# Editing a minibinder against a possible transcriptional regulator

The binder covers a largely nonpolar surface formed by two helical stretches and an N-terminal loop, with charged side chains around its rim. This surface belongs to a possible transcriptional regulator from the Terrabacteria group, perhaps a single domain of it.

Target sequence: MTGLSNYFRTRAALVTGTVDAIVEREMSEVGVLAPTSAEDLVDALCGLIDYTNVANRTVTAARLVLFLEASHDPALREALARGRAAMEASAVSAFHRLGARDPQTAATAVMACAEGLILHRIARHDTADPRPTFELVVRAAVS

Starting binder, a helical protein of 90 residues: MSSEEEEERMLRSMYEELKEALEELENDPDDEDALLDVMLLALAFIVIVEDFIRKHGHHGFERILEEAEAELSIVYRRYDRRRRRRRRHH

Modelled complex:
């Protein structure tokens, strides 16, 4: 192993810092500042998809490599799991505030939906409007 | 010296380290661990610079950001190619 950064000092710190930076940026795009309605949440989720589109394709493609390497890289696997848990906790909080019957299940569903839409845009060049899909999932969760 | 000027200096130093790491890769281009580490460093740098630009304006980082993104793309493709060979080995 070579090329460790002075800013991170160890590989584990580099892995953690990179994943944490990505997660923090993505949570900022969703506007974790408390959506006040289902429509606000759908708007924020659509904004996340727009953020991860072509203009950020390189970062998104590299993130897919990180997921693939987690199968045999314990430090990366742990950091990615922690990042996903943090994003999920934020989504649970949002659904709780919106009165969802089961905020945990709602958060799981919406995160899987977003992950799938991002994958389709990168891997299949699918540019379909994400709003109907998010509206379906979010409204079902808060009904 | 302002907090913004200090942060800017730190980012420029980090970019120099990224360039050094890229140069080291050319001496051992098939080192998968080094490729992954450089890719991680480039990712972190890009995300942090984008945040800096959003808060403070570009401050001359627009070109540096484009270069870092181009380098990440090159490292990603090299890493992906090496990773596929390694998985066949397993």

All structures and changes in binding here come from computation, not measurement. Each variant is compared with the reference, the best design so far. Positions always refer to the binder, while residues written like F8 are the target's unless stated otherwise.

## 1. What do D to L at position 37 and L to F at position 43 do?

The variant ranks worse. In the reference, the aspartate forms a salt bridge with R11, and the leucine nestles among T18, V59, A62 and L66. The variant cannot be placed reliably, so a lost charge pair and crowding by phenylalanine are only possible causes.

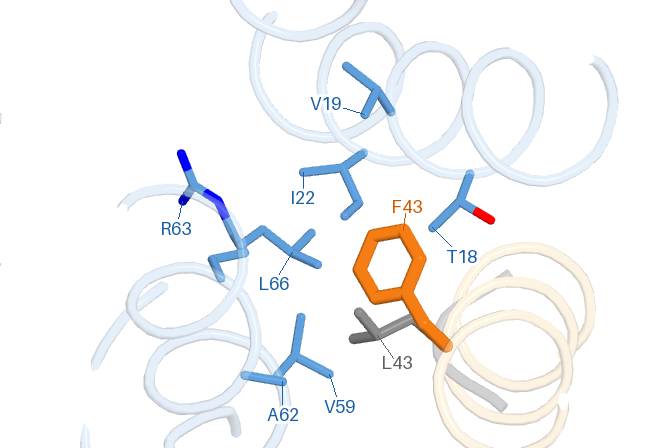
L to F at position 43, overlaid on the reference pose, with the old side chain gray, the new one orange and target residues, including T18, V59, A62 and L66, blue. Each close-up shows one of several predicted models, with close polar atoms joined by dashes; the text goes by what most predictions agree on, which may be fewer bonds.

## 2. How do L to D at position 40 and L to G at position 41 fare?

They are predicted to be harmful. The first leucine lies against L14, V15, T18 and L66, the second against S5, F8 and L14. No dependable binding arrangement emerges afterward. Burying a charge and removing a side chain could each be costly.

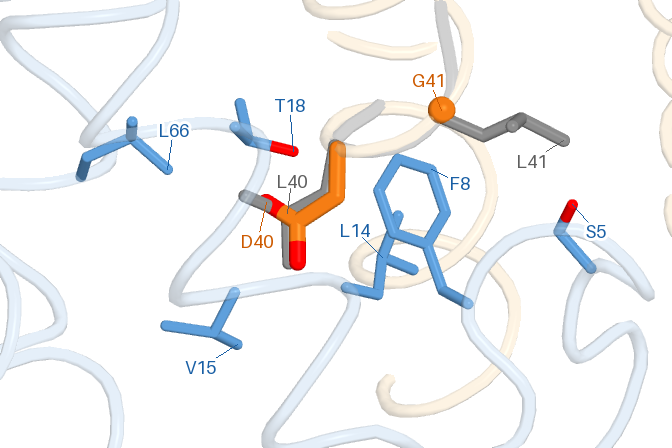
L to D at position 40 and L to G at position 41, overlaid on the reference pose near target F8, L14 and L66.

## 3. What follows from E to L at position 17 and S to D at position 73?

The pair is predicted to be harmless but brings no gain, so the reference stays. Leucine gives up the glutamate's hydrogen bonds to S5 and the N6 backbone, while position 73 only grazes T58 either way. The binder shifts, losing packing at Y7 and F8 but adding some at R25, R63 and E69, which may compensate.

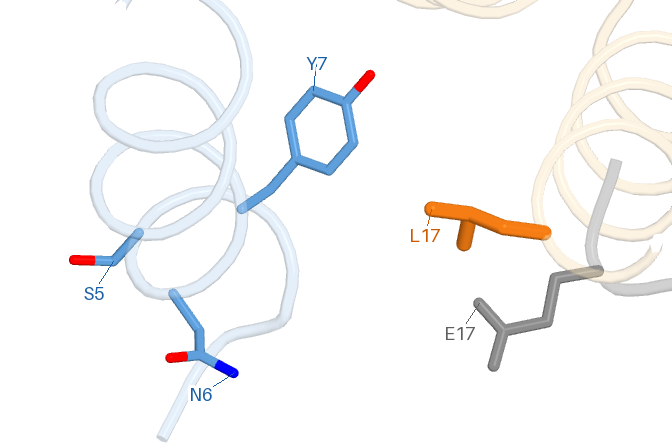
E to L at position 17, beside target S5, N6 and Y7.

## 4. What about M to I at position 14, D to V at 37, R to Y at 54 and Y to R at 79?

Predicted affinity falls. The original side chains meet Y7 and F8 (position 14), R11 (37), R25 (54), and V65 and E69 (79). With the new placement uncertain and the edits combined, none can be singled out.

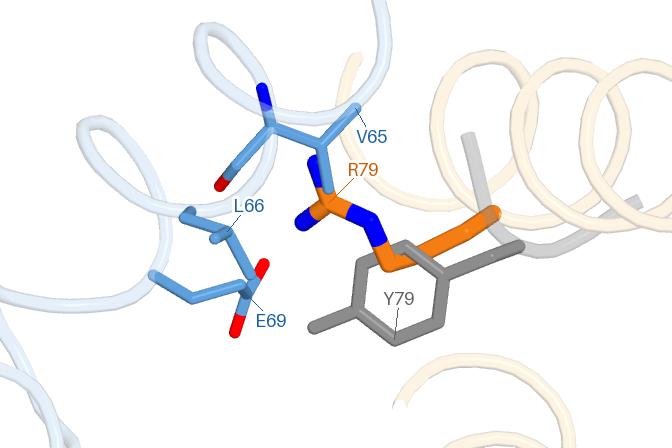
Y to R at position 79, overlaid on the reference pose near target V65, L66 and E69.

## 5. How do L to I at position 41 and V to W at position 47 compare?

They bring a predicted loss. The reference leucine touches S5, F8 and L14, and the valine meets A21 and R25. The variant's contacts are uncertain; tryptophan may be too bulky, or isoleucine's branching may fit poorly.

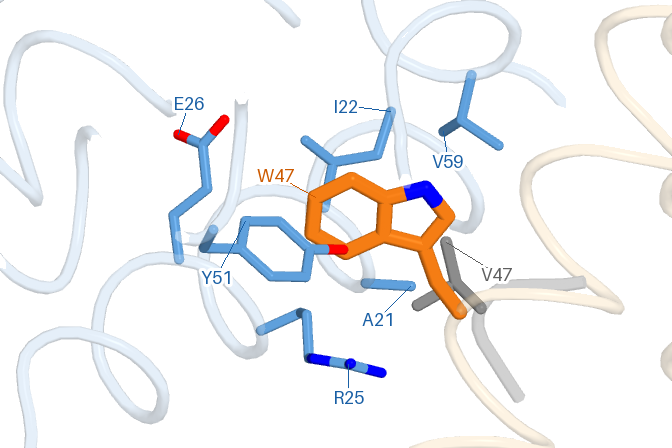
V to W at position 47, near target A21, I22 and R25.

## 6. What does L to A at position 41 do alone?

It is expected to reduce affinity. The modelled complex becomes unreliable, plausibly because alanine's methyl group cannot replace leucine's packing against S5, F8 and L14.

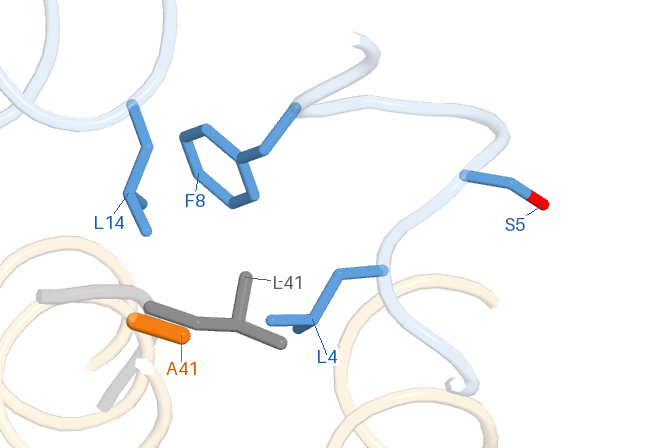
L to A at position 41, with target L4, S5, F8 and L14.

## 7. What comes of D to E at position 33 and A to L at position 44?

The variant ranks better and becomes the reference. Position 33 has no lasting target contact before or after. Leucine meets F8 and T18 as alanine does, and may fill that space more fully, although neither edit is tested alone. Some packing is lost at positions 14, 41 and 83.

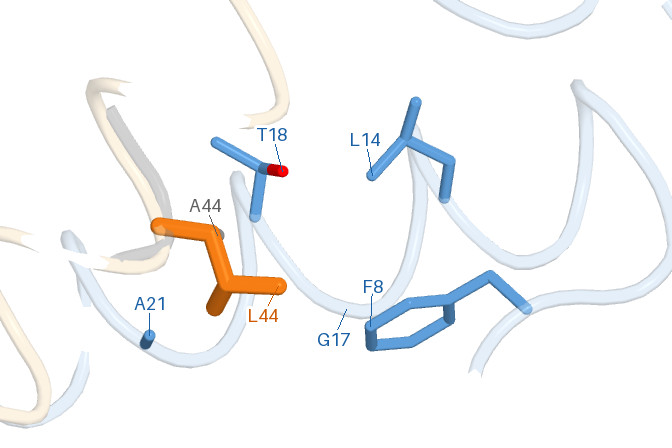
A to L at position 44, near target F8 and T18.

## 8. How do Y to W at position 79 and R to A at position 83 fare?

The variant ranks about the same and is not kept. Tryptophan retains packing with V65 and E69 but lacks tyrosine's hydrogen bond to E69. The arginine only brushes L68 and E69 in this reference, so it may have little to lose.

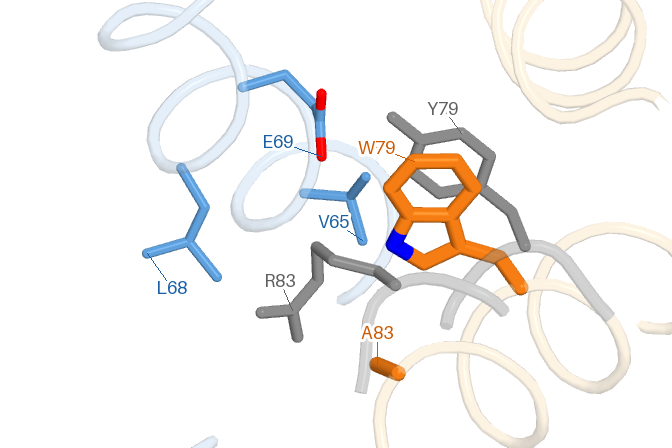
Y to W at position 79 and R to A at position 83, with target V65, L68 and E69.

## 9. What happens with L to K at position 41?

The edit is predicted to be harmful. Leucine now only skims L14, yet the lysine variant finds no convincing placement. That light contact hardly explains the result; a charge may be unwelcome in these nonpolar surroundings.

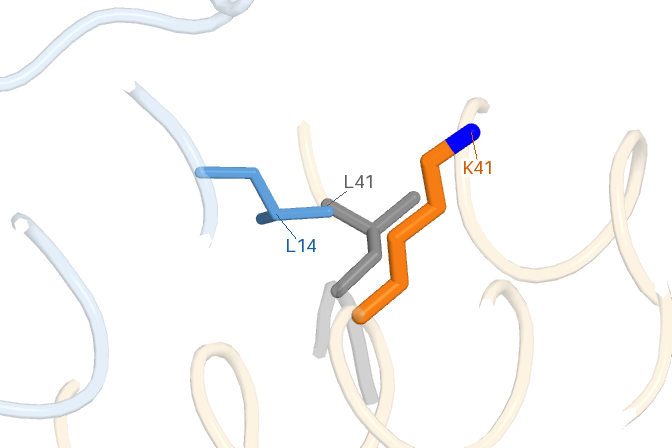
L to K at position 41, beside target L14.

## 10. What does V to I at position 47 do?

Predicted affinity is essentially unchanged, and the reference stays. Isoleucine keeps contact with A21 and R25 and also reaches I22. An added contact need not mean a better design.

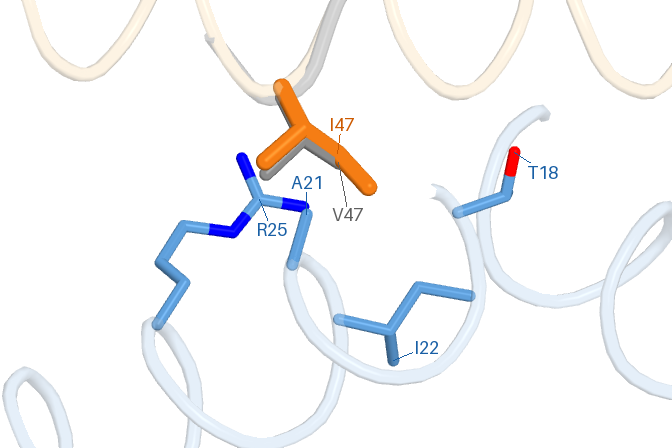
V to I at position 47, near target A21, I22 and R25.

## 11. How does Y to R at position 76 compare?

It is expected to enhance affinity and is carried forward. Tyrosine rests on A61 and V65; arginine covers these and A62. No salt bridge appears, so its long, flexible chain may simply fit better. Elsewhere, binder E17 loses its hydrogen bonds to the target loop.

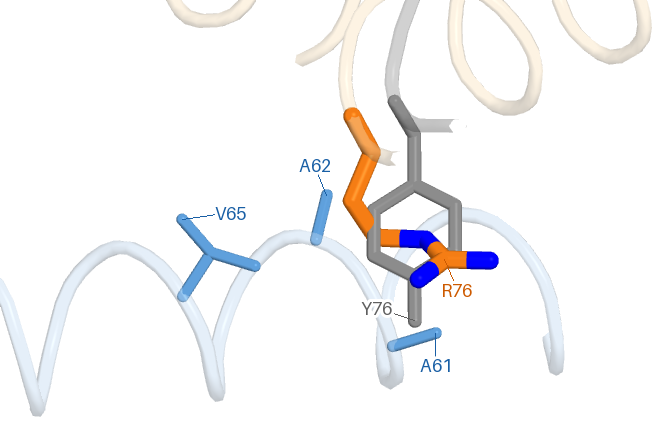
Y to R at position 76, with target A61, A62 and V65.

## 12. What follows from D to M at position 37?

Predicted affinity rises, giving a new reference. Methionine gives up the salt bridge with R11 but still lies along that side chain and also reaches L14. Nonpolar packing seems worth more here than the charge pair. Binder E17 also regains its hydrogen bonds.

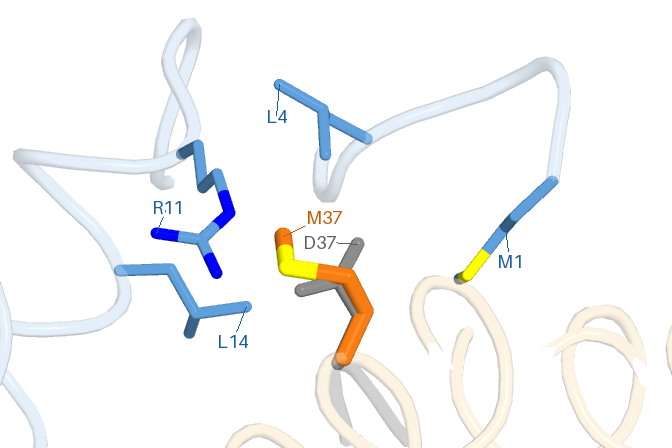
D to M at position 37, with target M1, L4, R11 and L14.

## 13. What about L to A at position 44 and R to Y at position 76?

The variant ranks far worse. It undoes two retained edits, removing leucine from F8 and T18 and arginine from A61, A62 and V65, and yields no trustworthy complex. This supports the pair's value without separating their contributions.

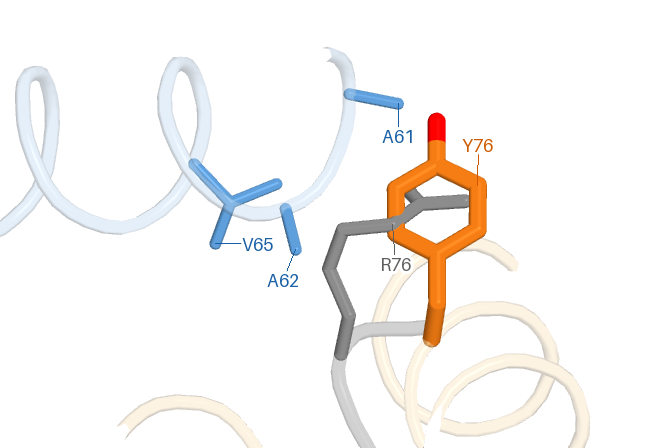
R to Y at position 76, with target A61, A62 and V65.

## 14. How do E to N at position 17, M to I at 39, L to V at 72 and R to A at 76 fare?

They bring a large predicted loss. Position 17 lets go of S5, N6 and Y7. Positions 39 and 72 now scarcely reach the helix around A62, and position 76 keeps only A62. Shorter reach across several sites probably adds up.

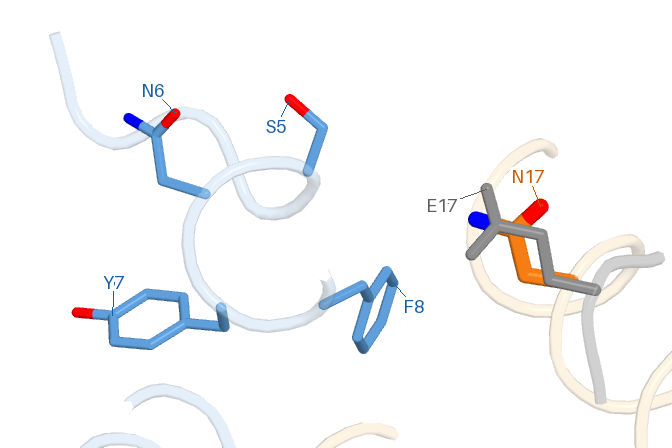
E to N at position 17, beside target S5, N6, Y7 and F8.

## 15. What comes of M to A at position 14, E to H at 17, L to Q at 40 and L to F at 43?

Predicted affinity falls sharply. In the reference, positions 14 and 17 hold the target loop, and both leucines meet T18 and L66. The variant's arrangement is uncertain. Lost loop contacts, a buried polar glutamine and an oversized ring could all contribute.

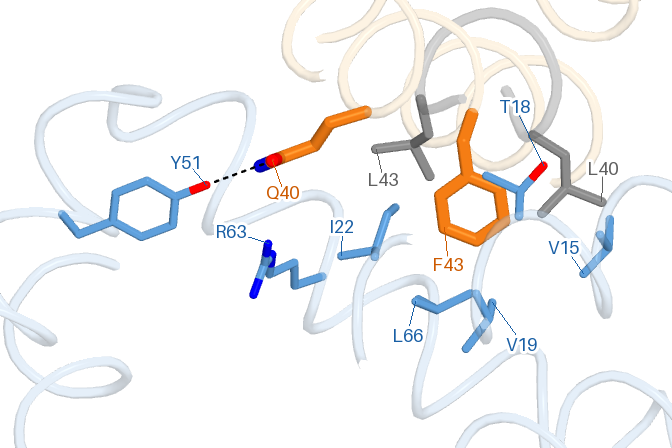
L to Q at position 40 and L to F at position 43, near target V15, T18, I22 and L66.

## 16. What do L to M at position 40 and L to Y at position 44 do?

They are predicted to be helpful, and both enter the reference. Methionine preserves leucine's contacts, including a backbone hydrogen bond to T18. Tyrosine keeps F8 and T18 and extends over G17 and A21, whose small size may leave room for a ring. That wider coverage is a plausible cause, though not isolated.

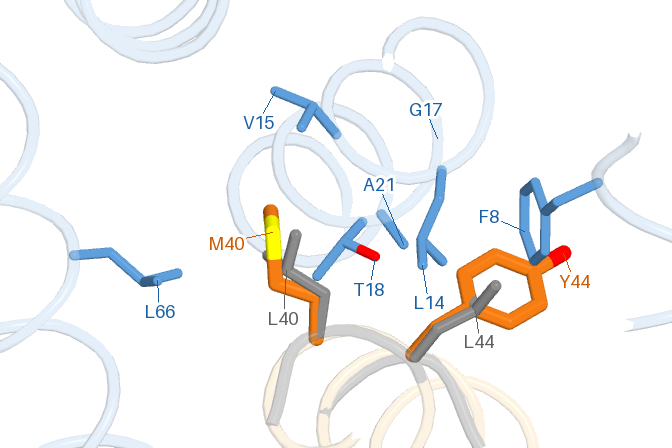
L to M at position 40 and L to Y at position 44, near target F8, G17, T18 and A21.

## 17. What happens with A to I at position 34, M to L at 40, V to I at 47 and E to Q at 50?

The result is a predicted gain, and all four are kept. Position 34 loosens its contact with M1, position 40 keeps its partners, and position 50 still hydrogen bonds to N56. Isoleucine 47 adds I22 and V59, while binder D51 gains a salt bridge with R25. The same edit at 47 is neutral alone in variant 10, so the gain may depend on the other edits or the changed surroundings.

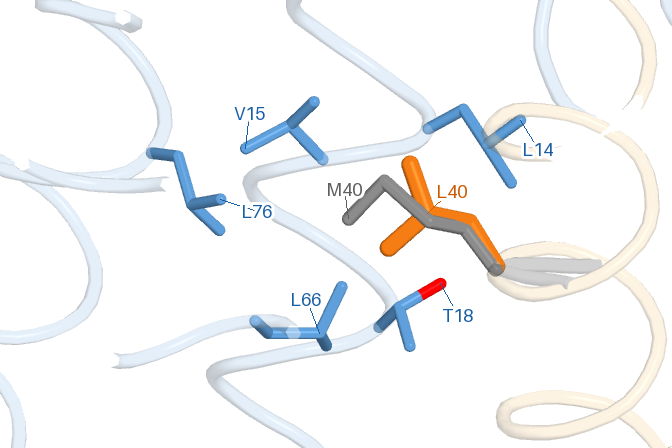
M to L at position 40, near target L14, V15, T18 and L66.

## What does this target want from a binder?

Variant 17 is the best overall and ranks far better than the start.

Final sequence: MSSEEEEERMLRSMYEELKEALEELENDPDDEEILLMVMLLALYFIIIVQDFIRKHGHHGFERILEEAEAELSIVRRRYDRRRRRRRRHH

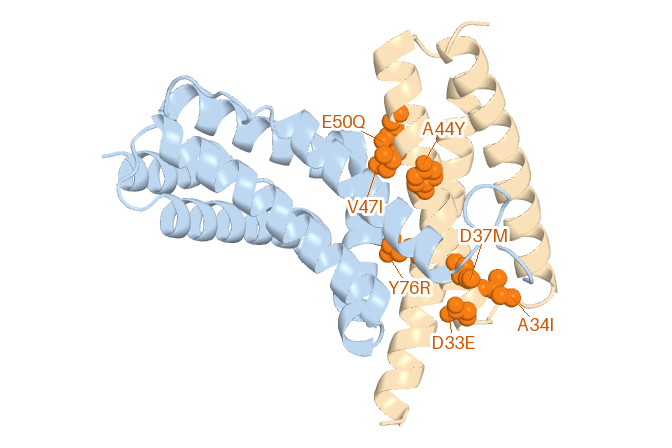
The final complex, with the target pale blue, the binder pale orange and side chains that differ from the start as orange spheres.

The predictions favor a nonpolar core on the binder's second helix: methionine at 37 against R11 and L14, leucine or methionine at 40, leucines at 41 and 43, a large side chain such as tyrosine at 44, and isoleucine or valine at 47. Around it, the best design has glutamate at 17 hydrogen bonding to the loop, and methionine at 39, leucine at 72 and arginine at 76 covering the helix around A62. Either tyrosine or tryptophan appears acceptable at 79.

The predictions argue most directly against alanine or lysine at 41. Combined edits also suggest avoiding polar side chains at 40, bulky rings at 43 and 47, and shortening several contacting side chains at once.